# Antibody Fv variants against Gar1

The target is the H/ACA RNA-protein complex protein Gar1 from a Candidatus Lokiarchaeota archaeon.

Target sequence: MNWYKLSLIHVGISNKDHSIFRAIKWNKSLEKIIKKPLFTQEYKKIGFIIDIFGPVDTPFISVKPTQTHELSPNNKYYVKGT

Starting design, numbered sequentially along each chain: VH: QVQLQQSGAELVRPGTSVKISCKASGYDFILTNIGWVKQRPGHGLEWIGDIMNVLLDTNYNEKFKGKATLTADTSSSTAYMQLSSLTSEDSAVYFCATDVDDNTYWGQGTTLTVSS VL: DIQMTQSSSSFSVSLGDRTTITCKASEDIGGELAWFQQKPGNAPRLLISGASNLQTGVPSRFSGSGSGKDYTLSITSLQTEDVATYYCQQNASPIGTFGGGTKLEIK

Predicted complex (target, then binder):
Amino acid sequence: MNWYKLSLIHVGISNKDHSIFRAIKWNKSLEKIIKKPLFTQEYKKIGFIIDIFGPVDTPFISVKPTQTHELSPNNKYYVKGT
Amino acid sequence: QVQLQQSGAELVRPGTSVKISCKASGYDFILTNIGWVKQRPGHGLEWIGDIMNVLLDTNYNEKFKGKATLTADTSSSTAYMQLSSLTSEDSAVYFCATDVDDNTYWGQGTTLTVSS
Amino acid sequence: DIQMTQSSSSFSVSLGDRTTITCKASEDIGGELAWFQQKPGNAPRLLISGASNLQTGVPSRFSGSGSGKDYTLSITSLQTEDVATYYCQQNASPIGTFGGGTKLEIK
Repeated sequence: MNWYKLSLIHVGISNKDHSIFRAIKWNKSLEKIIKKPLFTQEYKKIGFIIDIFGPVDTPFISVKPTQTHELSPNNKYYVKGT
Repeated sequence: QVQLQQSGAELVRPGTSVKISCKASGYDFILTNIGWVKQRPGHGLEWIGDIMNVLLDTNYNEKFKGKATLTADTSSSTAYMQLSSLTSEDSAVYFCATDVDDNTYWGQGTTLTVSS
Repeated sequence: DIQMTQSSSSFSVSLGDRTTITCKASEDIGGELAWFQQKPGNAPRLLISGASNLQTGVPSRFSGSGSGKDYTLSITSLQTEDVATYYCQQNASPIGTFGGGTKLEIK
């Protein structure tokens, strides 16, 4: 299983109660993470990636939370890739 | 036709460093992570760490931080593991591995012998 | 890190018998478990992913089960080519720890 480490800054909560993040470092090949679960640095699942939008090199990422809007203390997150 | 080809066996002295290569072919290298595994006789398999080729980020088992350094050259589809400050405890077979299409593919292994 | 324990390091089994190999995680891993087979001189081979998903080309006499912390690999009608060491690995975290291995021998 390929684990991807992402640096994401939490920027707010959408009208649909999704957590909105901005990726600091990005590659277009990472768009394949849509519908994958997002994990904190402590490997706790916090939601599912629903959409990736905005600037190509530093996109916004919309996450539907599983329960609450839990965040990683150091902006580091994980996704299981392909 | 997914293949991982590792560099050949190494015989080295304590206190030196060694760099083992893992050349990938038959799939899209950038979309995968390359993991590294240590196997000593009688000790089973130990996960060392992996490198995320898409961003060149790494994850290390805490046990191997400071011992192993993982890098990759995406232009040659090759991952590398450098082991530093070698001791007899580093004598082992080292494997690289990757997950492609719900299967795991392994290199053939590289035997490292650290001898004084 | 999540520790993986395989309680038996080795045991002997007769040809044609059913055998099971167990693997226990230090915490709930939600079925994120793989089973590997390794023969001497070779790299490991993936048999089962996701606790129960048999890989293409692996004989149907192999099966996996379990949930939470407790997982098993089952081999029915043991064959001579099944003599090997079997490892579990968790993939519930980026630090994919292995069990200590279970060596299967023929009586």

All structures and binding effects here are computed predictions, not measurements.

1. Within the binder, heavy Ile30→Phe/Thr32→Tyr in CDR-H1 increases the predicted affinity. Ile30 only grazes target Asn27 and Ser29, whereas the broader Phe ring rests against Asn27. Tyr32 stays peripheral, brushing target Asn2 and Thr82. Nearby, heavy Leu31 gains a backbone hydrogen bond to target Lys32, and heavy Val54 meets target Tyr4. Closer packing may explain the gain, though neither replacement is tested alone. Both enter the working design.

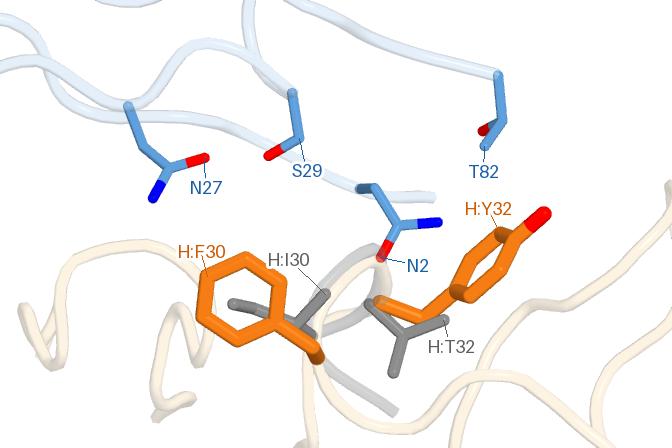
Heavy Ile30→Phe/Thr32→Tyr beside target Asn2, Asn27, Ser29 and Thr82, with old side chains gray, new ones orange and target residues blue. Only one of the repeated predictions is pictured each time, with dashes for its possible hydrogen bonds; the text goes by what most predictions agree on, which may be fewer bonds.

2. Assuming the binder acquires heavy Val54→Ile, the complex is expected to be more stable. This CDR-H2 residue keeps its contacts with target Tyr4, Asn27 and Leu30, and now also reaches Ser29 in the target helix. Heavy Leu31 trades its bond to target Lys32 for contact with Ile33, and light Asn91 gains a backbone hydrogen bond to target Trp3. The extra carbon probably fills this partly hydrophobic patch better. Ile54 is kept.

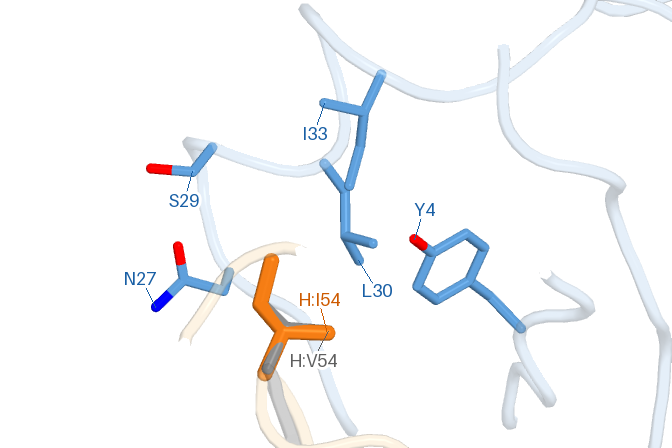
Heavy Val54→Ile with target Tyr4, Asn27, Ser29, Leu30 and Ile33.

3. Relative to the working design, heavy Asn33→Val is predicted to bind worse. In CDR-H1, Asn33 lies against target Asn2, bonds to it through the main chain, and hydrogen-bonds to the backbone of target Trp3. Val has no polar side chain to offer and contacts only target Tyr4. Heavy Ile54 also loses Tyr4, and heavy Asp57 loses its salt bridge to target Lys5. The target's exposed backbone seems to need a polar partner, so Asn33 stays.

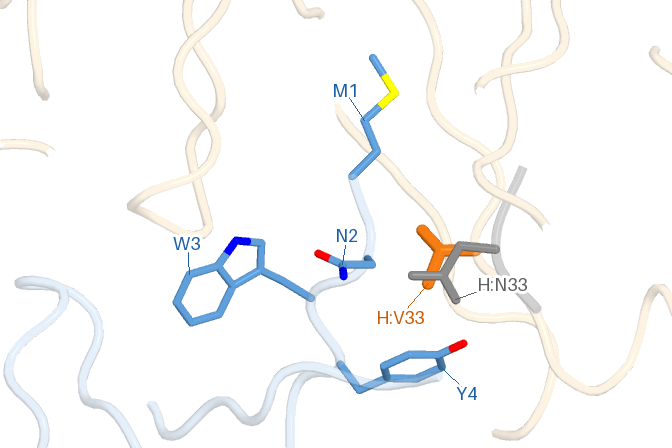
Heavy Asn33→Val with target Met1, Asn2, Trp3 and Tyr4.

4. The light Ala92→Val/Ser93→Asp change in CDR-L3 sharply decreases the predicted affinity. In the working design, Ala92 skims target Trp3 and Tyr43, while Ser93 makes a backbone hydrogen bond to Trp3 and leans on Tyr43. The variant cannot be placed reliably on the target, so its contacts are unknown. Added bulk or a negative charge beside these aromatic rings could be responsible. Neither replacement is kept.

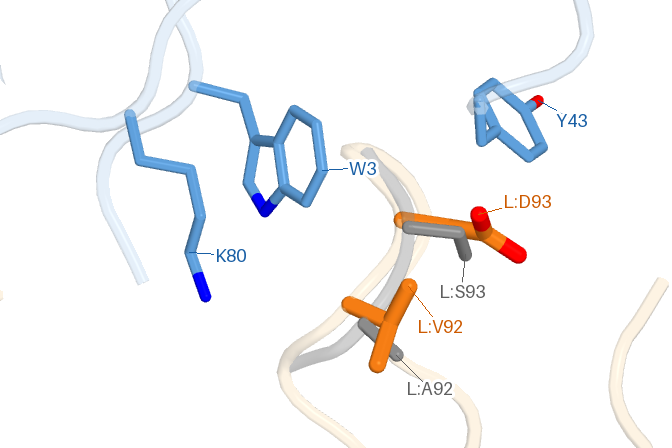
Light Ala92→Val/Ser93→Asp laid onto the earlier design's pose, with target Trp3, Tyr43 and Lys80.

5. With heavy Tyr32→Phe, the modelled complex is about as stable as before. Both rings make only glancing contact with target Asn2 and Tyr4, and Phe also brushes Thr82. The hydroxyl appears to contribute little at this edge of the interface. The working design retains Tyr32.

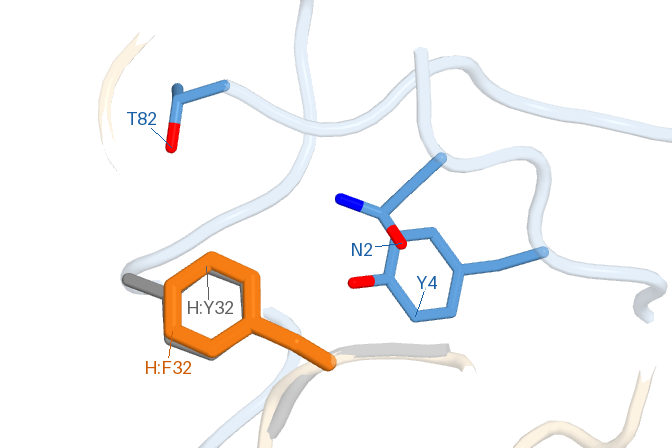
Heavy Tyr32→Phe with target Asn2, Tyr4 and Thr82.

6. Compared with the working design, heavy Ile54→Leu/light Ser93→Arg is expected to bind worse. Leu54 holds target Tyr4 and Leu30 but lets go of Asn27 and Ser29, while Arg93 reproduces the contacts of Ser. The neighbors shift too: heavy Asp57 still touches target Lys5 but without the salt bridge, heavy Met52 moves from Lys5 to Leu30, and heavy Leu31 swaps target Ile33 for a bond to Lys32. Ile's branching may fit the patch better, although Arg could share the blame. Both replacements are dropped.

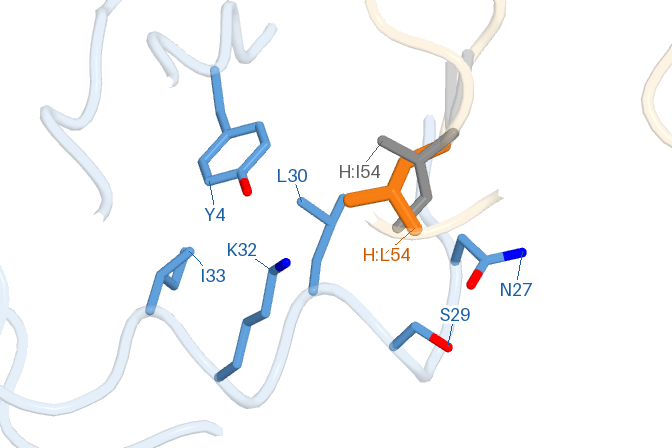
Heavy Ile54→Leu with target Tyr4, Asn27, Ser29, Leu30, Lys32 and Ile33.

7. Light Ser93→Asn/Pro94→Gln greatly lowers the predicted affinity. In the working design, Pro94 nestles among target Trp3, Tyr43 and Tyr78, a setting that suits its nonpolar ring. No dependable binding arrangement emerges for the variant. A flexible, polar Gln may fit these aromatics poorly and loosen CDR-L3, but its effect cannot be separated from that of Asn93. Ser93 and Pro94 remain.

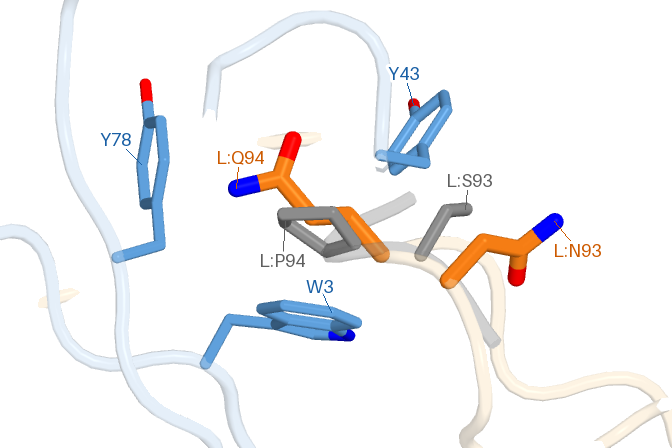
Light Ser93→Asn/Pro94→Gln with target Trp3, Tyr43 and Tyr78.

8. If the binder acquires heavy Asp99→Tyr/light Ala92→Ser, the complex is predicted to be more stable. In CDR-H3, Tyr99 gives up Asp's hydrogen bond to the backbone of target Met1, but still lies against Met1 and keeps the backbone bond to target Asn2. Ser92, like Ala, only skims target Trp3 and Tyr43. An aromatic ring may suit the methionine better than a carboxylate does, though the contacts show no clear reason for the gain. Both replacements join the working design.

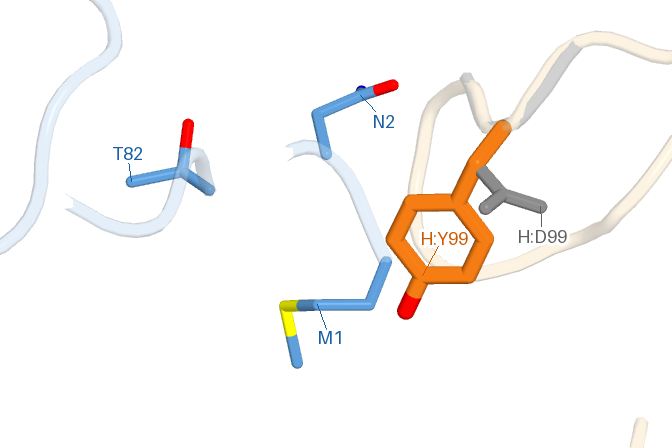
Heavy Asp99→Tyr with target Met1, Asn2 and Thr82.

9. Relative to the working design, heavy Tyr99→Trp/light Pro94→Tyr is predicted to bind far worse. Trp99 makes the same contacts as Tyr. Tyr94 touches target Trp3, Tyr43 and Tyr78 and extends to Gln41, but heavy Asn59 loses its hydrogen bond to Tyr78. The larger ring at light 94 may crowd the aromatic cluster, and a cost from Trp99 is also possible. Neither is adopted.

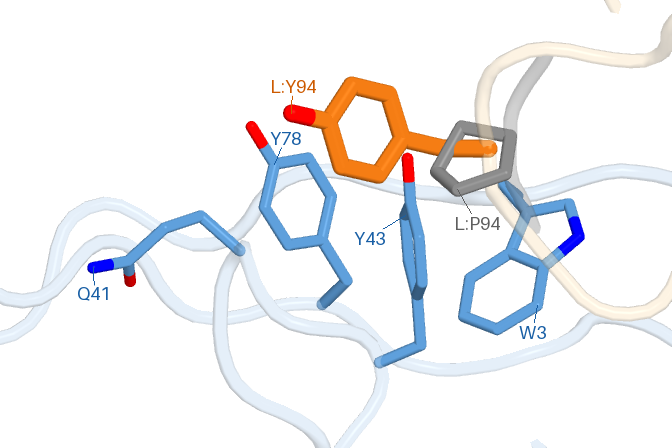
Light Pro94→Tyr with target Trp3, Gln41, Tyr43 and Tyr78.

10. Within CDR-H2, heavy Ile54→Val/Asp57→Leu strongly decreases the predicted affinity, and the variant's position on the target is uncertain. Val shortens the side chain that reached target Ser29, and Leu cannot form Asp57's salt bridge with target Lys5. Earlier designs with Val54 had a defined interface, which casts suspicion on the lost charge without isolating it. Ile54 and Asp57 stay.

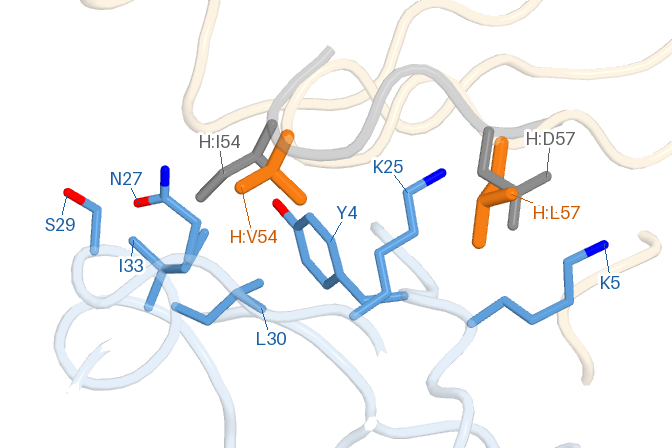
Heavy Ile54→Val/Asp57→Leu laid onto the earlier design's pose, with target Tyr4, Lys5, Lys25, Asn27, Ser29, Leu30 and Ile33.

11. Given heavy Ile54→Val/light Pro94→Glu, the complex is expected to be much less stable. Again there is no trustworthy placement from which to read contacts. Besides undoing the gain of variant 2, the pair would put a carboxylate among target Trp3, Tyr43 and Tyr78, where shedding its water is likely to be costly. The working design is unchanged.

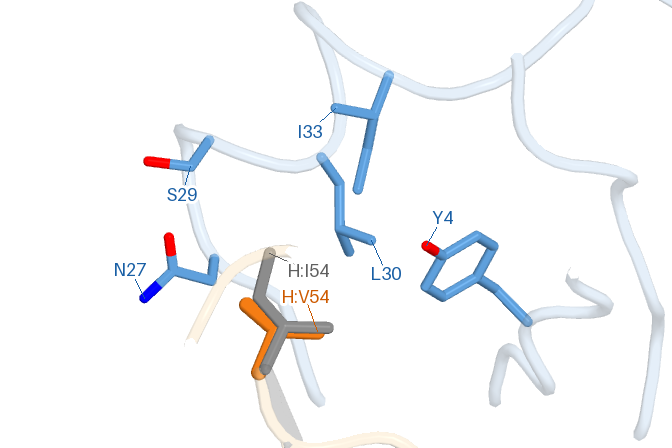
Heavy Ile54→Val laid onto the earlier design's pose, with target Tyr4, Asn27, Ser29, Leu30 and Ile33.

12. Against the working design, heavy Thr58→Asp/light Pro94→Ile is expected to bind far worse, with no well-defined complex. Thr58 in CDR-H2 normally makes a backbone hydrogen bond to target Lys5. Asp could in principle keep that bond, but adds a charge next to heavy Asp57. Ile94 is nonpolar yet lacks proline's backbone constraint. Either replacement could be the cause, and both are discarded.

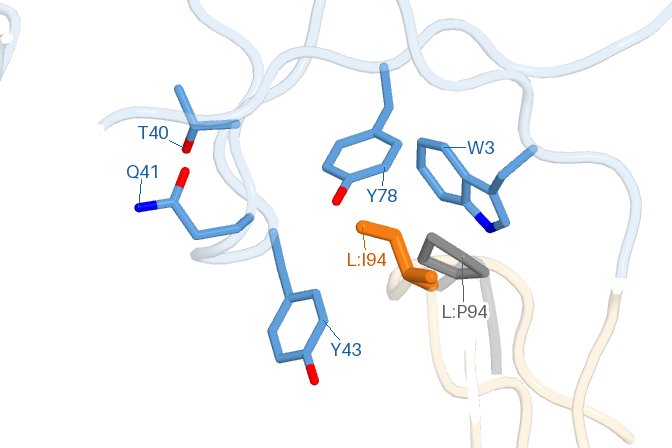
Light Pro94→Ile with target Trp3, Thr40, Gln41, Tyr43 and Tyr78.

13. The heavy Met52→Trp/light Pro94→Phe change greatly reduces the predicted affinity, and this variant also fails to settle convincingly on the target. Flexible Met52 in CDR-H2 lies along target Tyr4 and Lys5, where a rigid indole may not fit. Phe94, like Tyr before it, may be too large for the aromatic cluster. Met52 and Pro94 are retained.

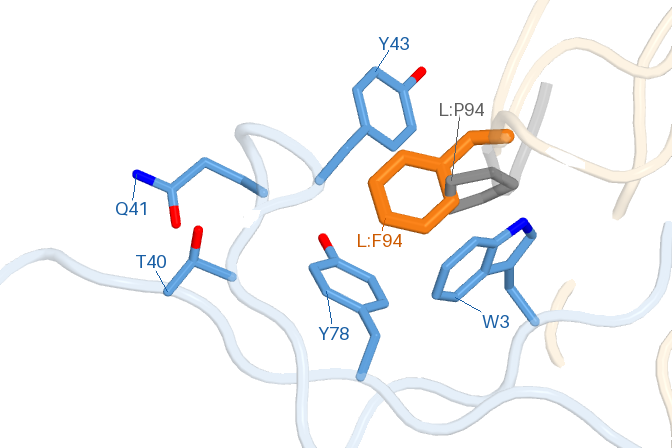
Light Pro94→Phe with target Trp3, Thr40, Gln41, Tyr43 and Tyr78.

14. Assuming the binder acquires heavy Ile54→Val/Tyr99→Asp, the modelled complex is far less stable. Both positions return to their starting residues. Val54 no longer reaches target Ser29, and light Asn91 loses its backbone bond to target Trp3. Asp99 recovers the hydrogen bond to the backbone of target Met1, which apparently does not compensate. The result agrees with variants 2 and 8, and Ile54 and Tyr99 stay.

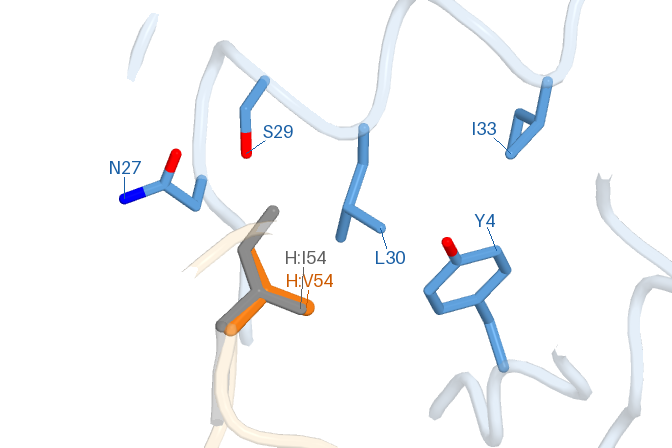
Heavy Ile54→Val with target Tyr4, Asn27, Ser29, Leu30 and Ile33.

15. Relative to the working design, heavy Phe30→Glu/light Glu32→Asp is predicted to bind worse. Glu30 exchanges ring contact with target Asn27 for a hydrogen bond, and heavy Ile54 gains a backbone bond to the same residue. In CDR-L1, the shorter Asp32 keeps the salt bridge to target Lys80. Solvent-exposed hydrogen bonds may be worth less than the lost packing, or the shorter bridge may be less favorable. Neither replacement is kept.

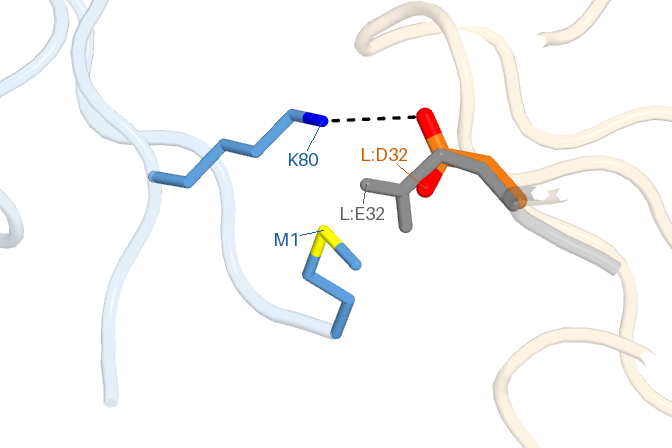
Light Glu32→Asp with target Met1 and Lys80.

The best design overall is variant 8, which carries heavy Ile30→Phe/Thr32→Tyr/Val54→Ile/Asp99→Tyr and light Ala92→Ser. It is predicted to bind far better than the starting design, and its interface is modelled with confidence.

Final design: VH: QVQLQQSGAELVRPGTSVKISCKASGYDFFLYNIGWVKQRPGHGLEWIGDIMNILLDTNYNEKFKGKATLTADTSSSTAYMQLSSLTSEDSAVYFCATYVDDNTYWGQGTTLTVSS VL: DIQMTQSSSSFSVSLGDRTTITCKASEDIGGELAWFQQKPGNAPRLLISGASNLQTGVPSRFSGSGSGKDYTLSITSLQTEDVATYYCQQNSSPIGTFGGGTKLEIK

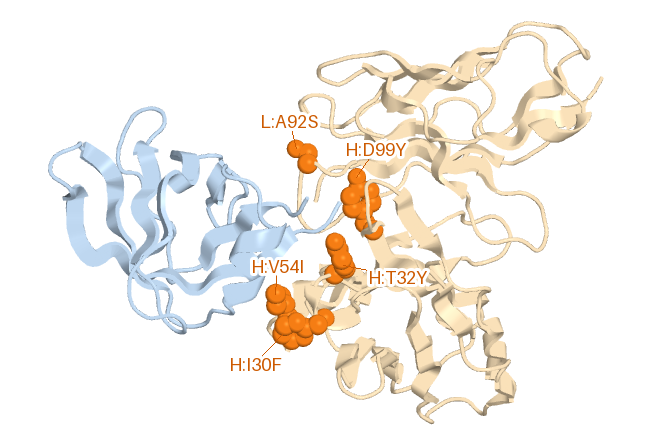
The whole final complex, with the target pale blue, the binder pale orange and side chains that differ from the start as orange spheres.

The predictions favor a binder that grips the target's N-terminal segment, Met1 to Lys5, with hydrogen bonds. Heavy Asn33 supplies a polar side chain, while heavy Leu31, Thr58 and Tyr99 and light Asn91 and Ser93 bond through their backbones. Around target Tyr4, Lys25 to Leu30 and Ile33, the preference is for well-fitted nonpolar side chains: heavy Phe30, Leu31, Met52, Leu55 and especially Ile54, the only replacement with a predicted benefit on its own. The favored design also sets heavy Tyr99 against target Met1 and light Pro94 among target Trp3, Tyr43 and Tyr78, with heavy Asn59 bonded to Tyr78. Acidic residues at heavy 57 and light 32 pair with target Lys5 and Lys80, and heavy 32 accepts either Tyr or Phe.

The predictions argue against Val at heavy 33 or 54 and, less directly, against removing the charge at heavy 57, enlarging heavy Met52 or light Ser93, or replacing light Pro94. Every variant lacking that proline is predicted to fare far worse, although each also carries a second replacement.